The target was ribose 5-phosphate isomerase B.

Target sequence: MIAVASDHGGFDLKQEVMAFLEEKGYEYKDFGCYDKKSVDYPDYARTVADKVLSKEAEFGILICGTGIGISIAANRIPGIRAALCSECFSAQATREHNNANILALGGRTVGPEVAKKIVETFLETPFSQDERHQRRIDGIEGKASGQQ

Starting minibinder sequence: GLIKKLEALMGKPLPEAVKKAAEKLYNEAQAEVERLKKSEEGKKPTGSALRISVDVEDYRVVAQVPRPINAKDIRIALIVKDKKTGKWYAAIN

Predicted structure:
Amino acid sequence: MIAVASDHGGFDLKQEVMAFLEEKGYEYKDFGCYDKKSVDYPDYARTVADKVLSKEAEFGILICGTGIGISIAANRIPGIRAALCSECFSAQATREHNNANILALGGRTVGPEVAKKIVETFLETPFSQDERHQRRIDGIEGKASGQQ
Amino acid sequence: GLIKKLEALMGKPLPEAVKKAAEKLYNEAQAEVERLKKSEEGKKPTGSALRISVDVEDYRVVAQVPRPINAKDIRIALIVKDKKTGKWYAAIN
């Protein structure tokens, strides 16, 4: 299952992304927002992050006006690796190298056709399982060989 | 109603066939709201419980039963895409 959410700035693009997920047969759930009234994106970032961390969702998709703010909010949550992507190369690389578990998109900066390609690339690209990349991910997560 | 809110946001009336489709989807959503109010599932914040859509003329009409993250209310959102402009409009009760 893919957890999807946006603030009001990402609402239109979220609708286009959900239609694409339906067309391709991806299972997803919409966690809001549900109209275009101004809302604060950190609550939506938290909700999607919680679904990813609990493994209820395999991936999250978060959308705001530029994608920047909602990606920052998500990345404050331990265990989340949210990647803001504006093209397919970044979507592929972040999956292969960073094992990103949330895709962030800008609803005012990325058109719907480009966004659909980014989403498909992100969802279909496996993590490389490369020890170098895993070591760097462990560093991001603050994992050391010793426990405290 | 929600159709009048959508027409106000759009600045124009919806064609009658589109309004009838929206009323049909809204009624289906109302039935889901009543079902959720009587179940254990309806007592949990789980995101959107129902999302149904139909394409009519130059519009896509969506009815959705969301569970807002910070509210216990079970609500209905009515959403319309104008296919000619690519623009989306939404109203929630």
């Amino acid at each position: 299952m893919i957890a999807v959410a946006s603030d009001h700035g990402g609402f239109d693009l979220k609708q286009e992304v959900m239609a694409f997920l339906e067309e391709k047969g991806y299972e997803y759930k919409d966690f809001g927002c549900y109209d275009k009234k101004s809302v604060d994106y950190p609550d939506y970032a938290r909700t999607v992050a919680d679904k990813v961390l609990s493994k209820e969702a395999e991936f999250g998709i978060l959308i705001c006006g530029t994608g920047i703010g909602i990606s920052i909010a998500a990345n404050r949550i331990p265990g989340i690796r949210a990647a803001l992507c504006s093209e397919c190369f970044s979507a592929q690389a972040t999956r292969e190298h960073n094992n990103a578990n949330i895709l962030a998109l800008g609803g005012r900066t990325v058109g719907p056709e480009v966004a659909k390609k980014i989403v498909e690339t992100f969802l279909e690209t496996p993590f490389s399982q490369d020890e170098r990349h895993q070591r760097r991910i462990d560093g991001i997560e603050g994992k050391a060989s010793g426990q405290q | 109603g929600l159709i009048k809110k959508l027409e106000a946001l759009m600045g124009k009336p919806l064609p009658e066939a589109v309004k009838k489709a929206a009323e049909k989807l809204y009624n289906e959503a109302q039935a889901e709201v009543e079902r959720l109010k009587k179940s254990e599932e309806g007592k949990k914040p789980t995101g959107s419980a129902l999302r149904i859509s139909v394409d009519v003329e130059d519009y896509r009409v969506v009815a959705q039963v969301p569970r807002p993250i910070n509210a216990k209310d079970i609500r209905i959102a009515l959403i319309v895409k104008d296919k000619k402009t690519g623009k989306w409009y939404a109203a929630i009760n």

All structures and binding effects described here were computed rather than measured.

The first variant carried leucine in place of Ile69, a binder loop residue that rested against Tyr44 and Thr47 in a target helix. The prediction was that the swap strengthened binding, and the variant became the parent sequence, the best design so far and the basis for further swaps. Leu69 kept those contacts and also reached the target's Asp43. Leucine branches farther from the backbone than isoleucine does, a shape that may have suited this loop better.

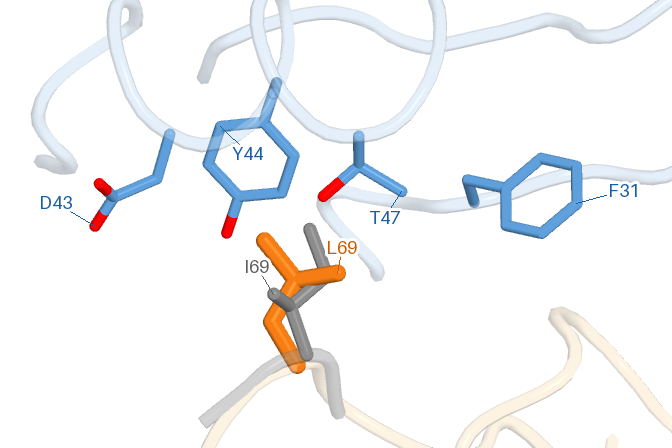
Leucine (orange) in place of binder Ile69 (gray), with target residues Phe31, Asp43, Tyr44 and Thr47 in blue. Each close-up shows one of several predicted models, with close polar atoms joined by dashes; the text goes by what most predictions agree on, which may be fewer bonds.

Asparagine was tried in place of Arg51, on the binder's first strand. The arginine formed a hydrogen bond with Gln15 and a salt bridge with Glu22, both in a target helix. With asparagine present, predicted binding fell sharply, and the parent sequence was retained. The variant could not be placed reliably on the target. Asparagine is short and neutral, so it probably lacked both the reach and the charge needed to pair with Glu22.

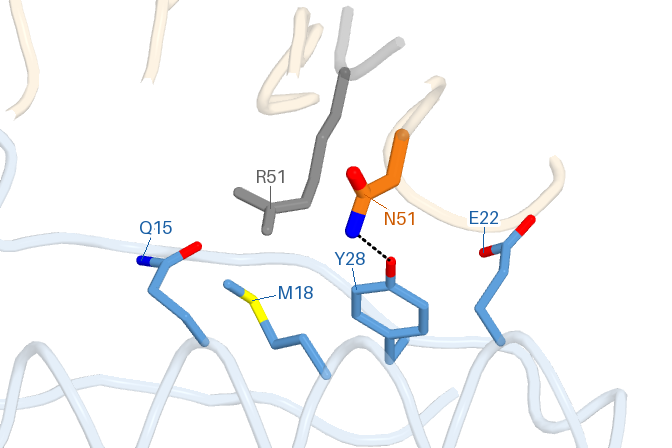
Asparagine in place of binder Arg51, with target residues Gln15, Met18, Glu22 and Tyr28.

On the binder's fourth strand, aspartate was put in place of Trp88. The tryptophan lay against the target's Asp12, Gln15 and Glu16, hydrogen-bonded to Glu16, and made a backbone hydrogen bond with target Lys36. After this swap, the binder was expected to bind far more loosely, and Trp88 was kept. No dependable model of the complex emerged. A broad aromatic surface had been lost, and the new negative charge was likely repelled by Asp12 and Glu16.

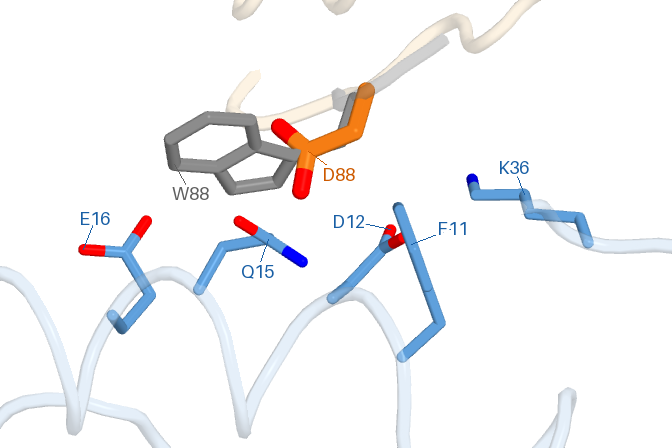
Aspartate in place of binder Trp88, overlaid on the parent complex, with target residues Phe11, Asp12, Gln15, Glu16 and Lys36.

Another variant had glutamate in place of Trp88, the residue covering the target helix from Asp12 to Glu16. The computed verdict on binding was a large loss, and the swap was discarded. The binder's position on the target was again uncertain. Glutamate is slightly longer than aspartate, but it presumably brought the same charge conflict and was no better a substitute for the flat indole ring.

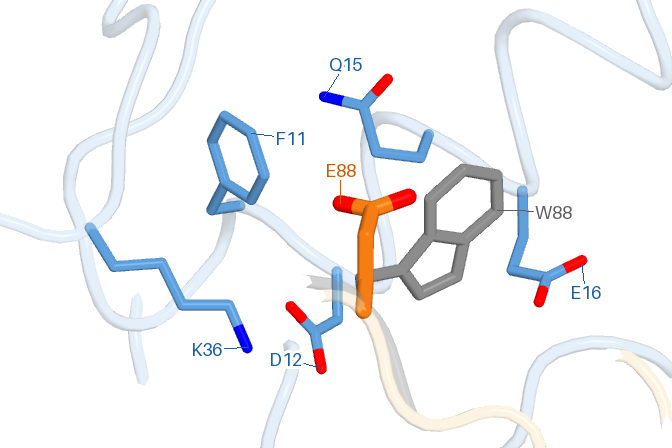
Glutamate in place of binder Trp88, overlaid on the parent complex, with target residues Phe11, Asp12, Gln15, Glu16 and Lys36.

Tyrosine was then put in place of Arg51, the binder's link to target Gln15 and Glu22. The modelling suggested that this greatly weakened binding, so the arginine stayed. No bound arrangement was predicted with confidence. Tyrosine is large and can form hydrogen bonds, which suggested that these properties could not make up for a flexible, positively charged side chain.

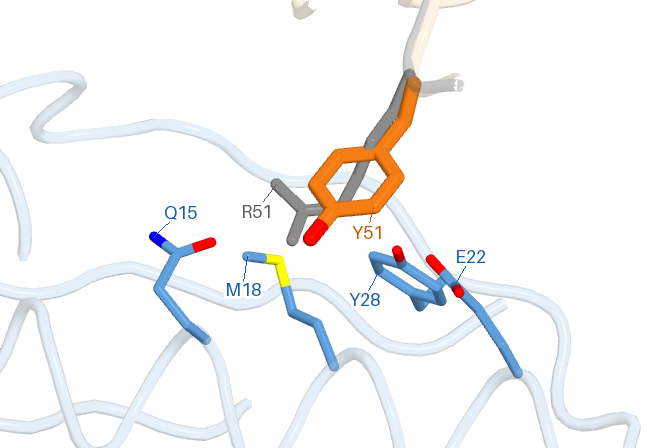
Tyrosine in place of binder Arg51, overlaid on the parent complex, with target residues Gln15, Met18, Glu22 and Tyr28.

The next variant carried isoleucine in place of Pro66, which sat on the binder's second strand against Tyr34 in a target loop. With isoleucine there, predicted binding rose, and Ile66 joined Leu69 in the parent sequence. The new residue still contacted Tyr34. Elsewhere, binder Ser48 settled against target Asp30 and gained a hydrogen bond to its backbone, while binder Trp88 came into contact with target Phe11. Replacing the constrained proline with another modestly sized nonpolar residue may have let the binder's strands seat more closely.

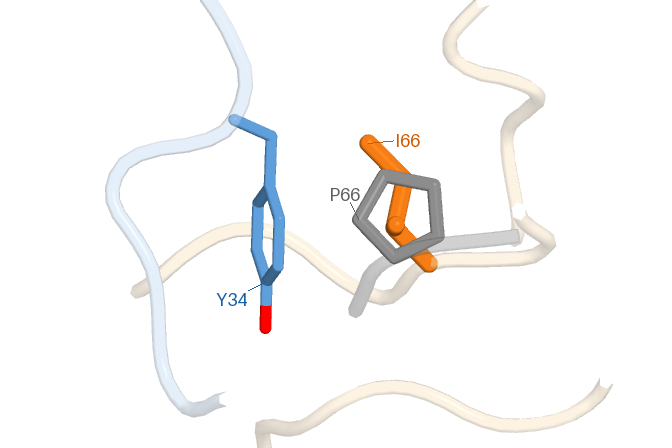
Isoleucine in place of binder Pro66, with target residue Tyr34.

In this new parent sequence, glutamine was tested in place of Arg51, which still engaged the target's Gln15 and Glu22. After the swap, the binder was predicted to hold much more loosely, and the variant was dropped. Its contacts could not be assigned with any certainty. Glutamine reaches farther than asparagine but is likewise uncharged. Three neutral replacements had now fared alike, pointing to the salt bridge with Glu22 as the likely missing feature.

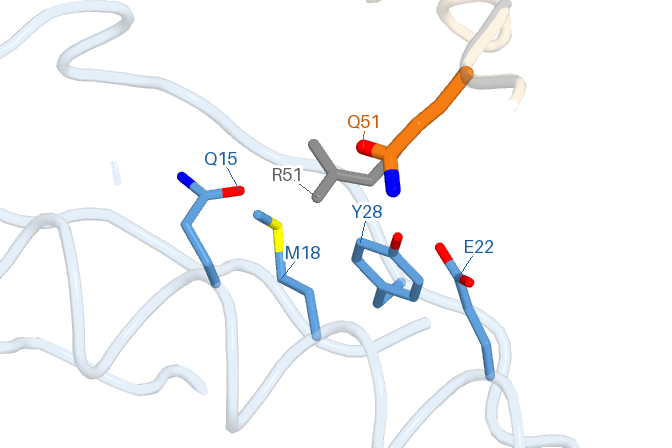
Glutamine in place of binder Arg51, overlaid on the parent complex, with target residues Gln15, Met18, Glu22 and Tyr28.

Methionine was introduced in place of Arg67, a binder loop residue that only grazed target Tyr34. The computed call on binding was essentially no change, and the parent sequence stood. Met67 made similarly marginal contact with Tyr34. This arginine had no acidic partner on the target, which probably explained why its charge was dispensable.

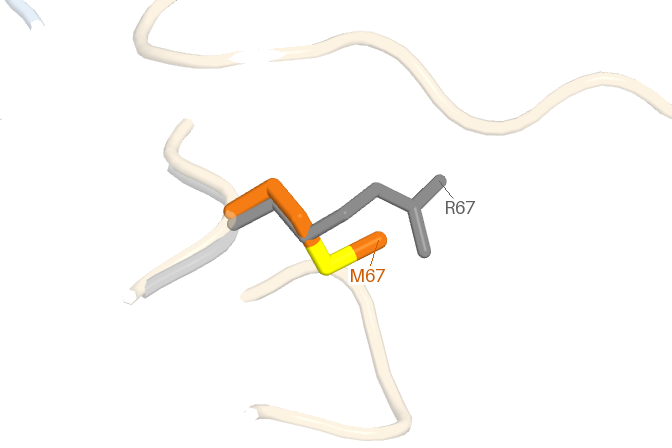
Methionine in place of binder Arg67, with no target residue near enough to be drawn.

A further variant had threonine in place of Lys87, on the binder's fourth strand, where the lysine brushed target Asp12. The prediction was that the swap left binding about the same, and it was not carried forward. Thr87 made only glancing contact with the target's Asp12 and Lys36. Although adjacent to Trp88, this position seemed to contribute little, perhaps because consecutive side chains on a strand point to opposite faces.

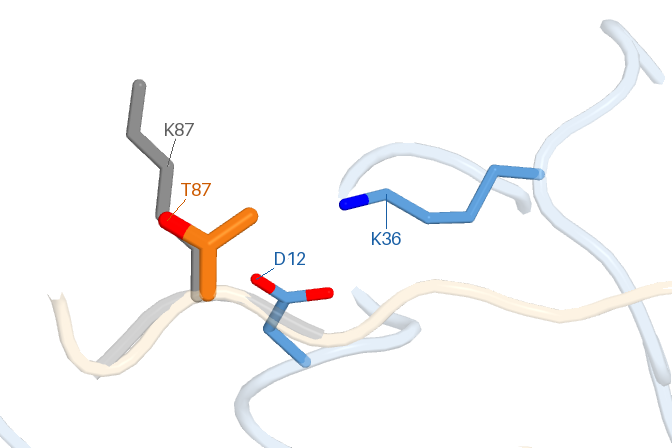
Threonine in place of binder Lys87, with target residues Asp12 and Lys36.

Farther along that strand, threonine was put in place of Ile92, which leaned on Tyr34 and Asp35 of the target loop. With threonine present, modelled binding stayed roughly level, and the parent sequence kept Ile92. Thr92 preserved those contacts and added a hydrogen bond to Asp35, but binder Trp88 lost its contact with target Phe11 and a backbone hydrogen bond with target Asp12. The gain and losses may have offset each other, or each may have been minor.

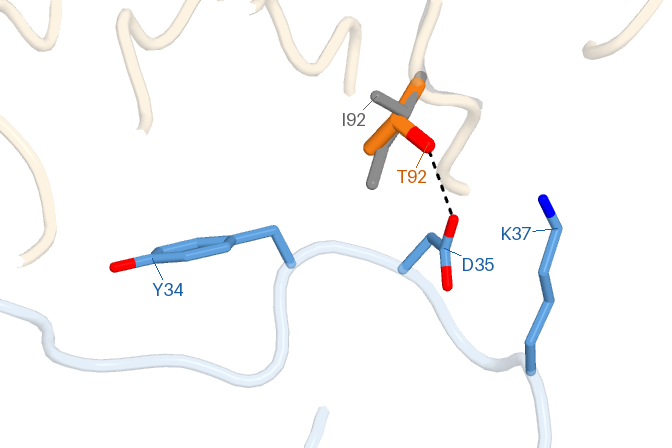
Threonine in place of binder Ile92, with target residues Tyr34, Asp35 and Lys37.

Serine was tried in place of Lys81, which extended from the binder's third strand to form a salt bridge with target Glu16. After this swap, the binder was expected to bind far less tightly, and the lysine was retained. The calculation gave no trustworthy placement for the variant. A short, neutral serine could not reproduce the ion pair, so this acidic target helix appeared to need a positive partner at Glu16 as well as at Glu22.

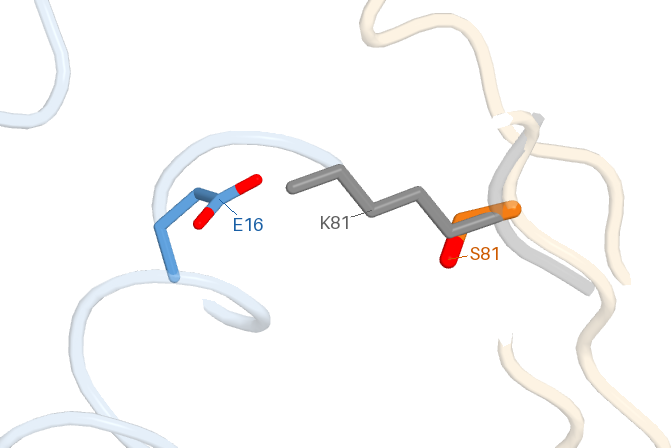
Serine in place of binder Lys81, overlaid on the parent complex, with target residue Glu16.

Tryptophan was next put in place of Ile66, the second-strand binder residue resting on target Tyr34. The predicted result for binding was a large loss, and Ile66 remained. Trp66 still met Tyr34, but binder Pro68 no longer did, and binder Trp88 lost its contact with target Phe11 and its backbone hydrogen bond with target Asp12. The same Trp88 losses had been tolerated in the Thr92 variant, so crowding around Tyr34 by the bulky ring seemed the likelier cause.

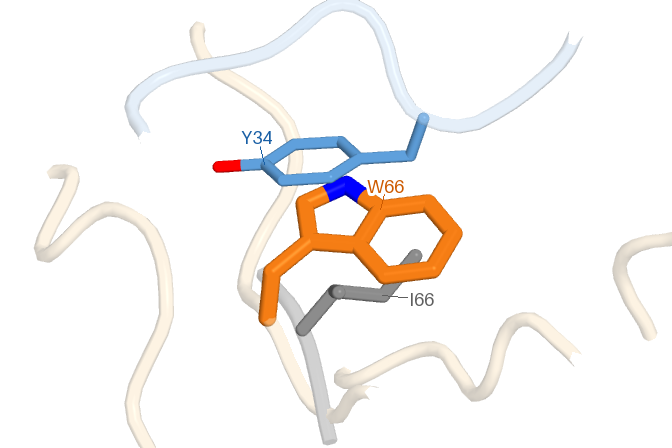
Tryptophan in place of binder Ile66, with target residue Tyr34.

On the binder's first strand, alanine was tested in place of Ser48. The serine lay against Asp30 in a target strand and hydrogen-bonded to that residue's backbone through both its own backbone and its hydroxyl. With alanine there, predicted binding held about steady, and the swap was not adopted. Ala48 lacked the hydroxyl bond, but it kept the close contact and backbone pairing with Asp30 and gained a backbone hydrogen bond with target Tyr34. The position therefore seemed to act mainly through its backbone.

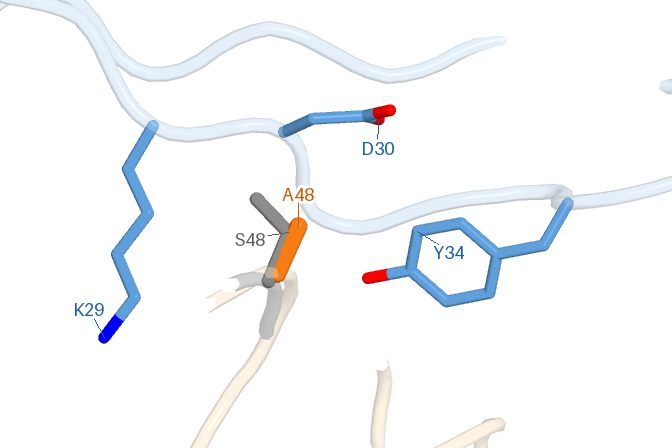
Alanine in place of binder Ser48, with target residues Lys29, Asp30 and Tyr34.

Another variant carried aspartate in place of Leu69, the binder loop residue that by this stage contacted target Asp43 and Tyr44. After the swap, the binder was predicted to bind much as before, and Leu69 stayed in the parent sequence. Asp69 gave up those contacts and merely skimmed target Thr47, so the contacts did not explain the level outcome. Aspartate branches at the same carbon as leucine, and the earlier gain may have owed more to that shape than to nonpolar contact.

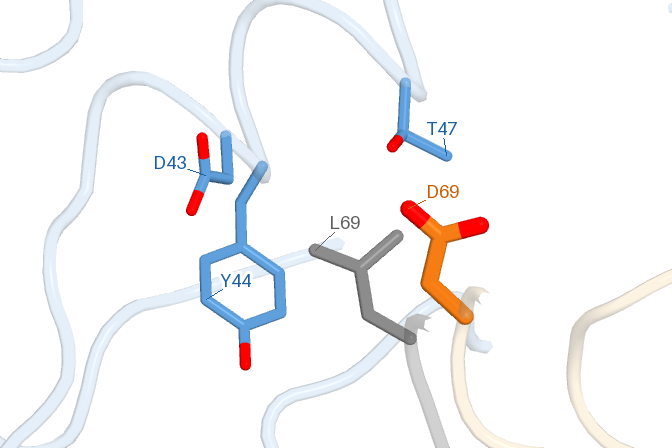
Aspartate in place of binder Leu69, with target residues Asp43, Tyr44 and Thr47.

Leucine was put in place of Pro45, a binder loop residue in faint contact with target Lys51. The modelling indicated that the swap strengthened binding, and the variant became the parent sequence. Leu45 itself only grazed target Lys29, but nearby binder Ser48 gained contact with target Tyr34. The benefit was probably indirect, with removal of the proline letting the loop adjust against the target.

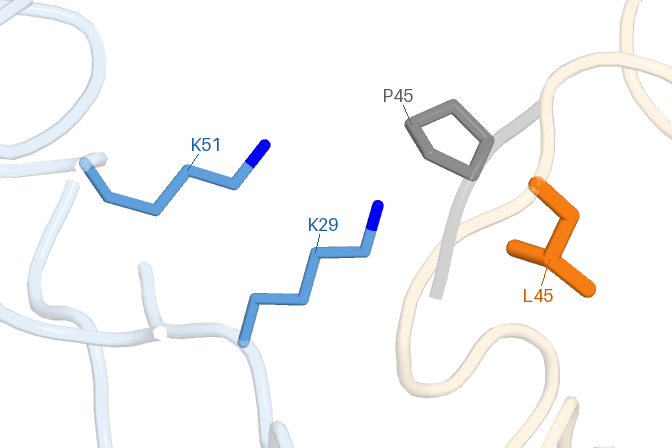
Leucine in place of binder Pro45, with target residues Lys29 and Lys51.

The best design overall combined leucine in place of Pro45, isoleucine in place of Pro66 and leucine in place of Ile69. It was predicted to bind far better than the starting design, and its interface was modelled with confidence.

Final minibinder sequence: GLIKKLEALMGKPLPEAVKKAAEKLYNEAQAEVERLKKSEEGKKLTGSALRISVDVEDYRVVAQVIRPLNAKDIRIALIVKDKKTGKWYAAIN

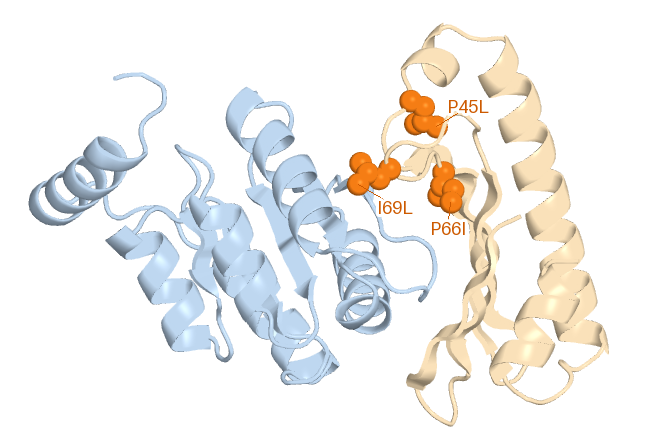
The whole final complex, with the target in pale blue, the binder in pale orange and the side chains that differ from the start as orange spheres.

Taken together, the predictions favored a binder that met the target's acidic helix with long, positive side chains and a large aromatic ring: Arg51 for target Gln15 and Glu22, Lys81 for target Glu16, and Trp88 across target Phe11, Asp12, Gln15 and Glu16. They also favored a medium-sized nonpolar residue at binder position 66 against target Tyr34, and leucine over the starting residues at loop positions 45 and 69, although aspartate served about as well at 69. Either serine or alanine at binder position 48 supported backbone pairing with target Asp30, and positions 67, 87 and 92 each tolerated the swap tried. The changes to avoid, according to the predictions, were neutral replacements for binder Arg51 or Lys81, acidic residues in place of Trp88, and a side chain as bulky as tryptophan at position 66.